# A nanobody against a bacterial DUF7660 protein

The nanobody covered a surface of helices and loops on a bacterial DUF7660 domain-containing protein, where acidic side chains lie beside aromatic and aliphatic ones. All structures and outcomes here were computed, and none was measured.

Target: MKLHDLLESVTDEQSFLAFVEALREDREIDATAEKASPSSPYGPTQGGWENVTIESFLESACSWAEDTGFGESQNLSDASPWRKFATFLYLGKIYE

Starting nanobody: QVQLVESGGGLVQAGDSLRLACAASGITSSIGAMGWFRQAPGKEREYIARINGSGSRTYYADSVKGRYTISRDNAKNTAYLQMNSLKPEDTANYYCAARIRRRSPFEEESKTYWGQGTQVTVSS

Predicted complex (target, then binder):
Amino acid sequence: MKLHDLLESVTDEQSFLAFVEALREDREIDATAEKASPSSPYGPTQGGWENVTIESFLESACSWAEDTGFGESQNLSDASPWRKFATFLYLGKIYE
Amino acid sequence: QVQLVESGGGLVQAGDSLRLACAASGITSSIGAMGWFRQAPGKEREYIARINGSGSRTYYADSVKGRYTISRDNAKNTAYLQMNSLKPEDTANYYCAARIRRRSPFEEESKTYWGQGTQVTVSS
């Protein structure tokens, strides 16, 4: 299961919820791997998570939205709201 | 490309303060997290501090917590490390690091850019 493939498939409520479930699972897998072999505190975790608290995840997603015009600068202006919201959440994982 | 240049190092006495600066140039709009590391002779490079892209969150290694403060001025593309209550154990070459932020899910994971370092020597 590839998270970015699911993201590309988001077009409606059903595919959005499937993506969110995959994101949750991705976080659980990452947390387990980090418990076994912790990564450097400077970089992301083994699974690519930059933000590992609810607060930092939400703050980073909002910062991305502010910085990019909710993805306008990344060619998301015409994407469905479902795709935009899924991208917003994914950026909560990776944005710093 | 991003280039990082550290400054502000020097010889000081125990108890003194020193402020390091790291000026970034090049494609600086893409810079996310910035950080400081240090390396004493014969030791591995040690993480010191990290600041996120907006400057809203800072993180510190236990060895310097309470004594060092990281900050950034994004208008100048510069990060700072304020070092207070310096000890001889803080003697090291101090390196600035910067990571490129990802603005889309499909960008490759960012690489870390490193400066050349600035020497801090704390005499007893």
């Amino acid at each position: 299961m590839k998270l970015h493939d699911l993201l590309e498939s988001v077009t409606d409520e059903q595919s959005f919820l499937a993506f969110v479930e995959a994101l949750r699972e991705d976080r659980e897998i990452d947390a387990t791997a980090e418990k076994a072999s912790p990564s450097s505190p400077y970089g992301p975790t083994q699974g690519g998570w930059e933000n590992v608290t609810i607060e930092s995840f939400l703050e980073s997603a909002c910062s991305w939205a502010e910085d990019t015009g909710f993805g306008e600068s990344q060619n998301l202006s015409d994407a469905s709201p479902w795709r935009k919201f899924a991208t917003f959440l994914y950026l909560g994982k990776i944005y710093e | 490309q991003v280039q990082l240049v550290e400054s502000g190092g020097g010889l000081v006495q125990a108890g003194d303060s020193l402020r390091l600066a790291c000026a970034a140039s090049g494609i600086t709009s893409s810079i996310g997290a910035m950080g400081w590391f240090r390396q004493a002779p014969g030791k591995e490079r040690e993480y010191i501090a990290r600041i996120n892209g907006s400057g809203s969150r800072t993180y510190y290694a236990d060895s310097v917590k309470g004594r060092y403060t990281i900050s950034r001025d994004n208008a100048k593309n510069t990060a700072y490390l304020q070092m207070n209550s310096l000890k001889p154990e803080d003697t090291a070459n101090y390196y600035c690091a910067a990571r490129i932020r990802r603005r889309s899910p499909f960008e490759e994971e960012s690489k870390t850019y490193w400066g050349q370092g600035t020497q801090v020597t704390v005499s007893s």

Numbering runs sequentially along each chain, not by an antibody scheme. Each variant was built on the parent, the best design up to that point.

## G53L and S104K

G53L with S104K likely made a far poorer binder than the parent. The backbone of Gly53 in CDR2 had hydrogen-bonded to that of target Glu96, while Ser104 in CDR3 had grazed target Gln74, Leu91 and Ile94. No reliable complex emerged, so crowding at either site is only a guess.

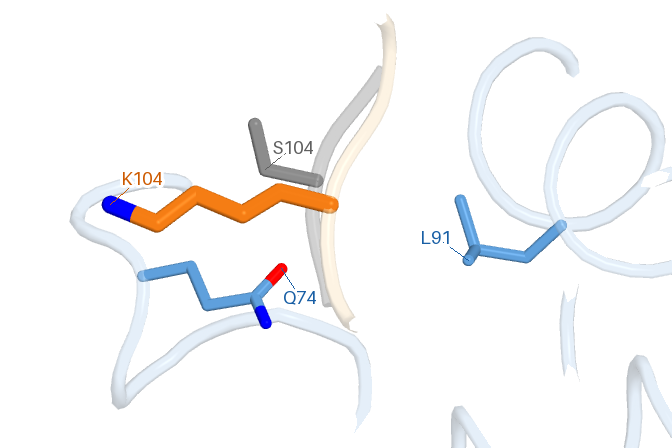
S104K near target Gln74 and Leu91, with the old side chain gray, the new one orange and target residues blue. Only one of the repeated predictions is pictured each time, with dashes for its possible hydrogen bonds; the discussion ignores those that don't recur across predictions.

## G53D and A98W

Predicted binding fell sharply after G53D and A98W, and the nanobody could not be placed confidently. Aspartate may be unwelcome beside acidic target Glu96, and tryptophan may be too bulky where CDR3's Ala98 had brushed target Tyr42.

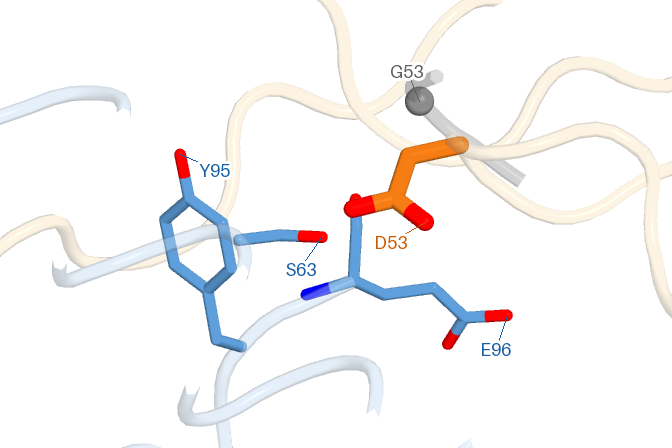
G53D with target Ser63, Tyr95 and Glu96.

## I100V

With I100V, the parent was roughly matched in predicted binding. Neither side chain at this CDR3 position made a persistent target contact, so losing a methyl group presumably mattered little.

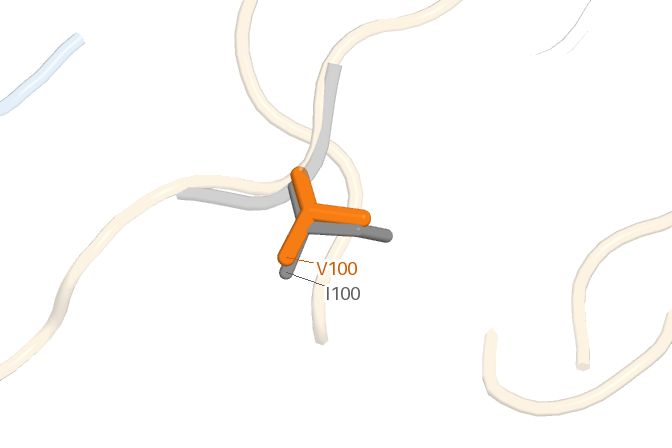
I100V, with no target residue near enough to draw.

## R99F and R101N

R99F with R101N likely gave a much weaker binder. In CDR3, Arg99 had formed salt bridges with target Glu50 and Glu96, and Arg101 with target Asp67. Removing both charges may have been too costly on this acidic surface, though no dependable pose was available to show it.

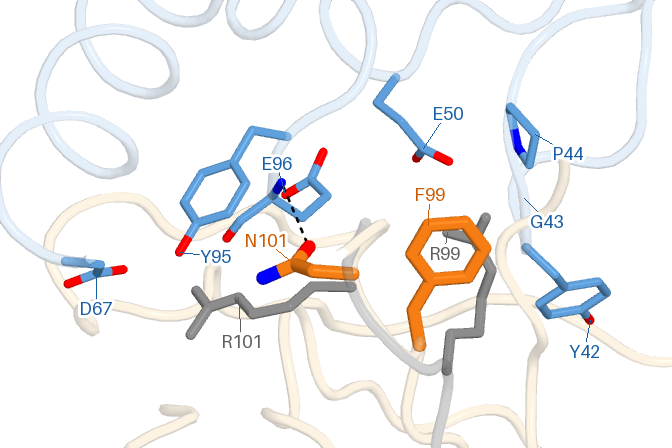
R99F and R101N with target Tyr42, Glu50, Asp67, Tyr95 and Glu96.

## R50K and R103F

Predicted binding improved after R50K and R103F, and this variant became the parent. In CDR2, Lys50 still lay against target Tyr42 and hydrogen-bonded to its backbone, but gave up the salt bridges to target Glu50 and Glu96. In CDR3, Phe103 kept the backbone bond to target Trp64 and the contact with Gln74, and added packing against Tyr95. That aromatic contact may have helped, but neither substitution was tested alone.

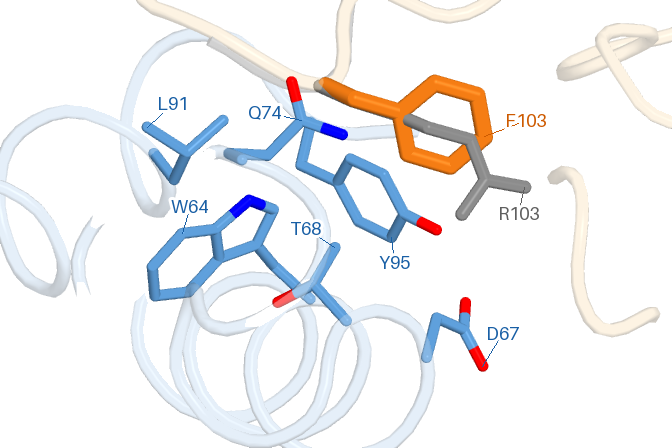
R103F among target Trp64, Gln74 and Tyr95.

## R99Y and F106R

With R99Y and F106R, the parent was predicted to bind far better than the variant. Tyr99 lost the arginine's salt bridges and its packing along the target's Tyr42 loop. In CDR3, Phe106 had rested on target His4 and Glu8, whereas arginine only skimmed His4. Binder Tyr47 and Lys50 also lost packing, suggesting a wider loosening.

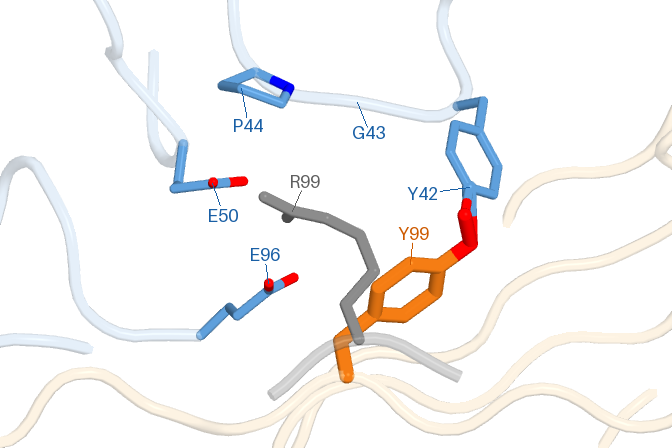
R99Y with target Tyr42, Pro44, Glu50 and Glu96.

## G32K and P105T

G32K with P105T likely made a far poorer binder, with no trustworthy pose. Gly32 in CDR1 had sat just beside target Glu96, and Pro105 in CDR3 had nestled among target Leu7, Thr87, Tyr90 and Leu91. Polar threonine may suit that largely hydrophobic patch badly, or lysine may not fit.

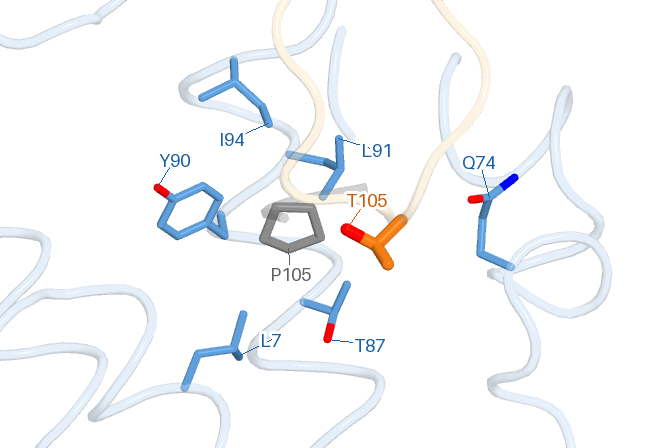
P105T near target Leu7, Thr87, Tyr90 and Leu91, with the variant overlaid on the parent's pose.

## S54R and I100L

Modelled binding rose after S54R and I100L, and both were carried forward. Ser54 in CDR2 had hardly reached the target, whereas arginine hydrogen-bonded to target Ser63 and formed salt bridges with Glu66 and Asp67. Leu100 made no lasting contact. The new contacts were at position 54, but that does not establish which substitution helped.

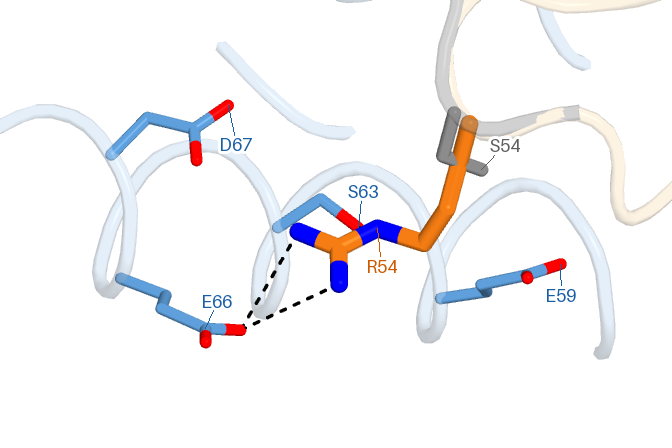
S54R with target Glu59, Ser63, Glu66 and Asp67.

## G35E and E109D

With G35E and E109D, the variant fell far behind the parent in predicted binding. Position 35 in CDR1 still only grazed target Tyr42, and Asp109 in CDR3 lost a faint contact with target Pro44 and Gly48. Although binder Lys50 gained salt bridges, Ala97, Ala98 and Arg99 all lost contacts with Tyr42, perhaps because the glutamate disturbed its pocket.

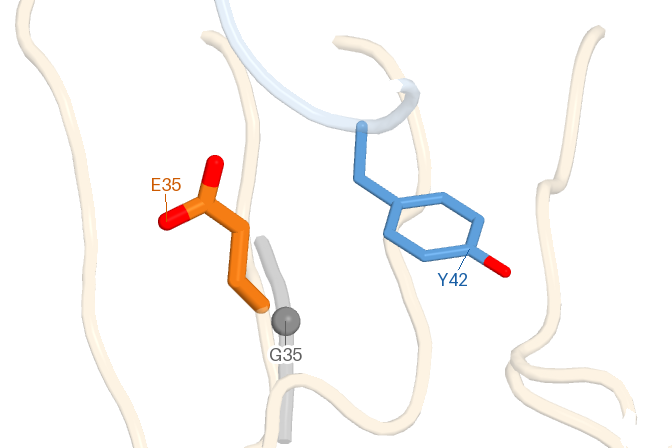
G35E beside target Tyr42.

## S104F and P105F

S104F with P105F likely gave a poorer binder. Phe104 leaned on target Gln74, while Phe105 left target Thr87 and Leu91 and took over His4 and Glu8 from binder Phe106. The larger rings seem to have displaced good packing instead of adding to it.

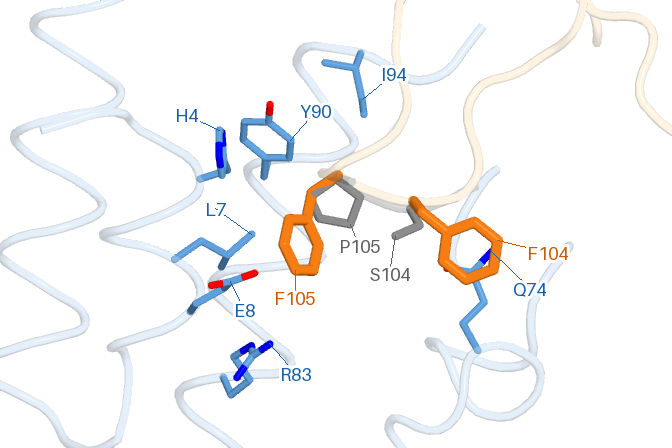
S104F and P105F with target His4, Leu7, Glu8, Gln74 and Tyr90.

## R54K and S104G

Predicted binding was about unchanged after R54K and S104G, so the parent stayed. Lys54 lost the bonds to target Ser63, Glu66 and Asp67. New contacts may have compensated, including a backbone hydrogen bond from Gly104 to target Gln74 and a salt bridge from binder Arg102 to target Glu50.

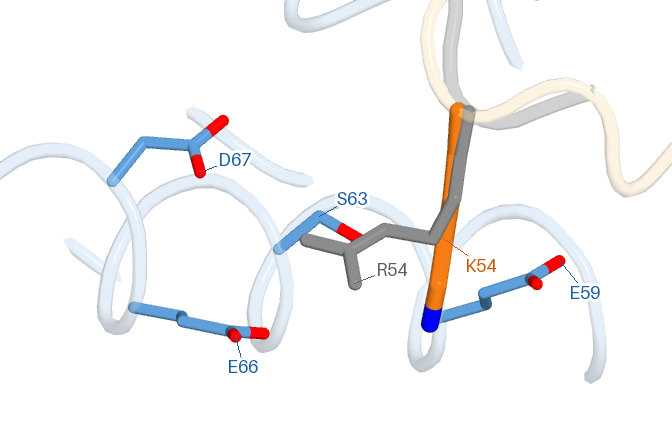
R54K with target Glu59, Ser63, Glu66 and Asp67.

## A33T

With A33T, the parent was outperformed in predicted binding and replaced. This CDR1 position kept its backbone hydrogen bond to target Glu96, and the threonine added a side-chain bond to it while packing against target Tyr42. Binder Thr112 also came to rest on Tyr42. Carrying both a hydroxyl and a methyl, threonine appears well suited to sit between an acid and a ring.

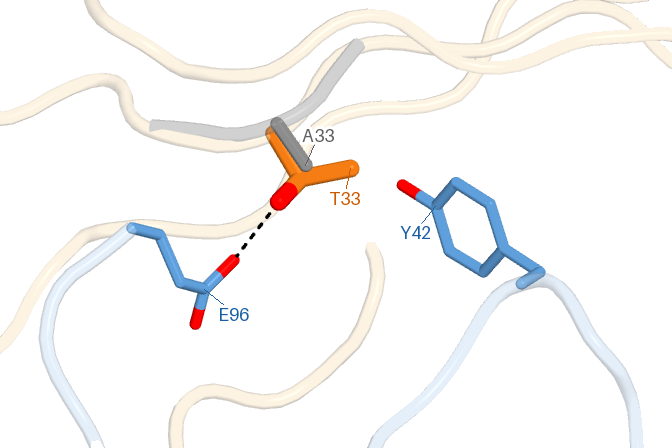
A33T with target Tyr42 and Glu96.

## G32L and E109G

G32L with E109G likely made a much poorer binder. Leu32 pressed against target Glu96, but the backbone bonds from binder Thr33 and Gly53 to that residue disappeared. Gly109 had no stable target contact. Bulk at position 32 may have pushed Glu96 out of register.

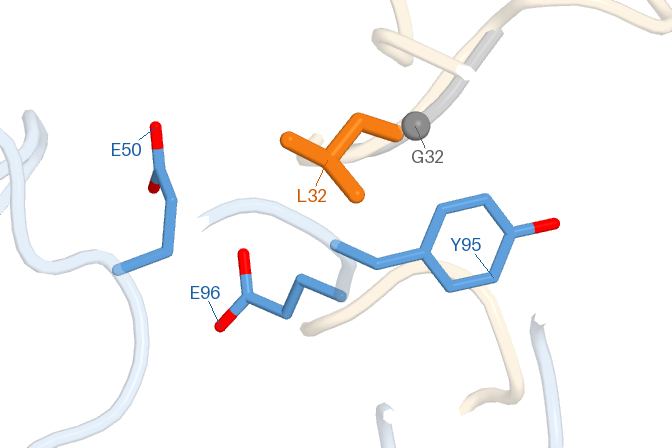
G32L with target Glu50, Tyr95 and Glu96.

## G32Y and R101Y

Predicted binding dropped steeply after G32Y and R101Y, leaving no credible pose. Tyr32 may have crowded target Glu96. Tyr101 could not reproduce the arginine's salt bridge to target Asp67, and may also have disturbed its hydrogen bond and packing with target Tyr95.

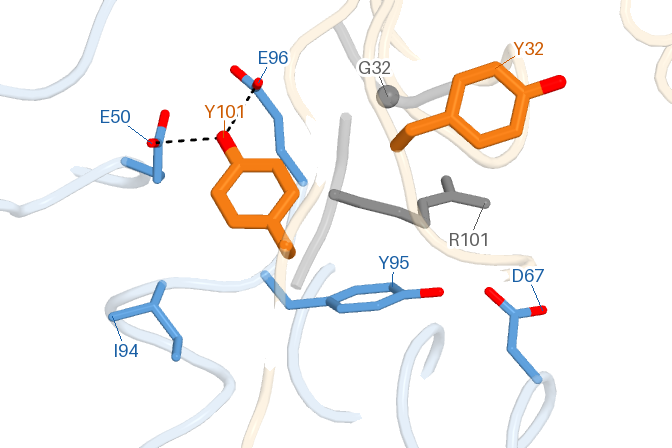
R101Y and G32Y with target Asp67, Tyr95 and Glu96.

## G35T and K50M

With G35T and K50M, the parent remained by far the better predicted binder. Met50 still touched target Tyr42 but lacked the amine that had bonded to the backbone of target Pro41 and Tyr42. Thr35 made no steady contact, and binder Thr33, Phe37 and Tyr47 lost packing against this loop. Either substitution could have unseated it.

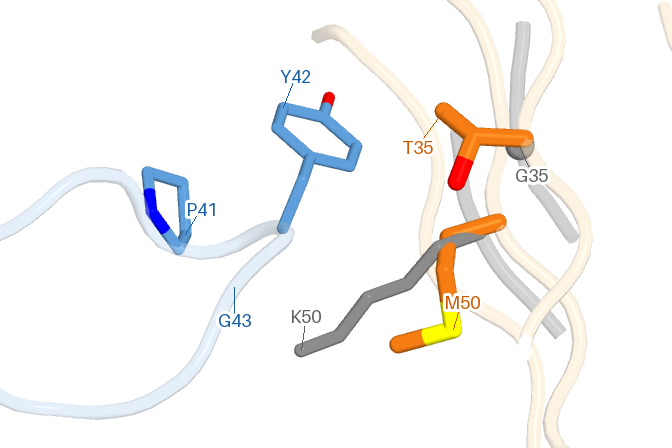
K50M and G35T with target Pro41, Tyr42 and Gly43.

## R54L

R54L likely left binding on par with the parent, which was kept. Leucine traded the bonds to target Ser63, Glu66 and Asp67 for packing against target Glu59. The Arg54 salt bridges therefore looked dispensable, perhaps because exposed ion pairs gain little over solvation.

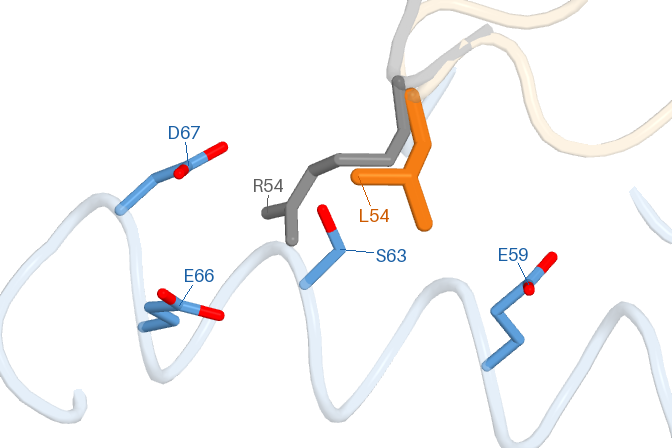
R54L with target Glu59, Ser63, Glu66 and Asp67.

## R99N and F103R

Modelled binding held about level after R99N and F103R, and neither was retained. Asn99 lost the salt bridges but hydrogen-bonded to target Tyr42 and stayed against it. Arg103 kept the backbone bond to target Trp64 while losing Tyr95. In this combination, neither the charge at 99 nor the ring at 103 appeared essential.

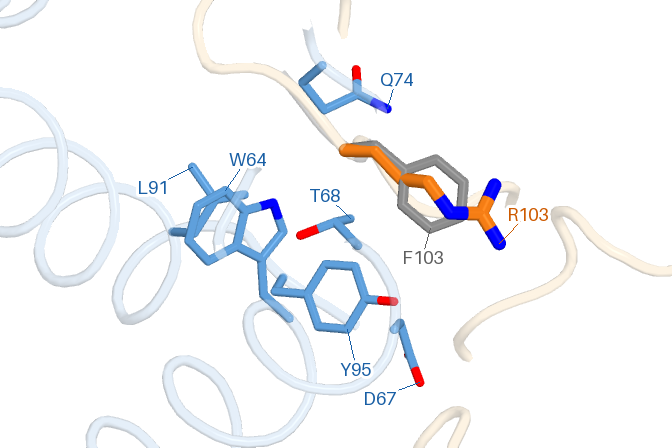
F103R among target Trp64, Thr68, Gln74 and Tyr95.

## T33H and R57H

With T33H and R57H, the variant was predicted to bind less well than the parent. His33 still hydrogen-bonded to target Glu96 and gained a backbone bond to target Tyr42, but no longer packed against it. In CDR2, His57 reduced the salt bridge with target Glu59 to a hydrogen bond and lost target Glu55. Either loss could explain the decline.

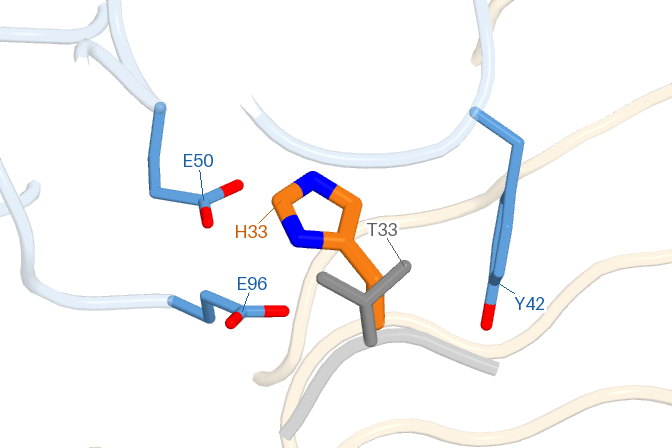
T33H with target Tyr42, Glu50 and Glu96.

## The resulting nanobody

The best design carried A33T, R50K, S54R, I100L and R103F. It was predicted to bind far better than the starting nanobody, through a confidently modelled interface.

Final sequence: QVQLVESGGGLVQAGDSLRLACAASGITSSIGTMGWFRQAPGKEREYIAKINGRGSRTYYADSVKGRYTISRDNAKNTAYLQMNSLKPEDTANYYCAARLRRFSPFEEESKTYWGQGTQVTVSS

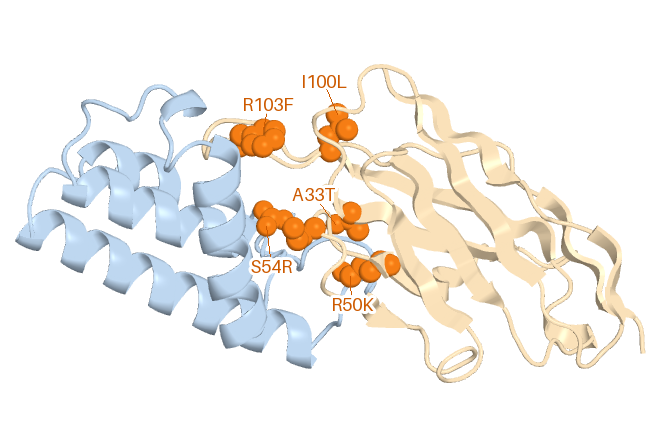
The final complex, with the target pale blue, the binder pale orange and side chains changed from the start as orange spheres.

## What this target wants

The predictions favored a close fit around target Tyr42 and Glu96. Binder Phe37, Tyr47, Ala97 and Thr112 packed around the tyrosine, and Lys50 donated hydrogen bonds to its loop. Threonine at 33 linked both target residues and was the only isolated substitution that improved predicted binding. Along the target's helices, the models favored compact Pro105 on the Leu7, Tyr90 and Leu91 patch, with aromatic Phe106 beside it.

Positive charge was favored selectively. Variants lacking binder Arg57, which paired with target Glu59, or Arg101, which paired with target Asp67, fared worse. Yet position 54 tolerated lysine or leucine, and asparagine at 99 was accepted alongside arginine at 103.

The predictions argued against replacing binder glycines 32, 35 and 53 or Glu109, placing aromatics at 98 or 99, and enlarging Ser104. Those warnings all came from paired substitutions, so the blame at any one position remains uncertain.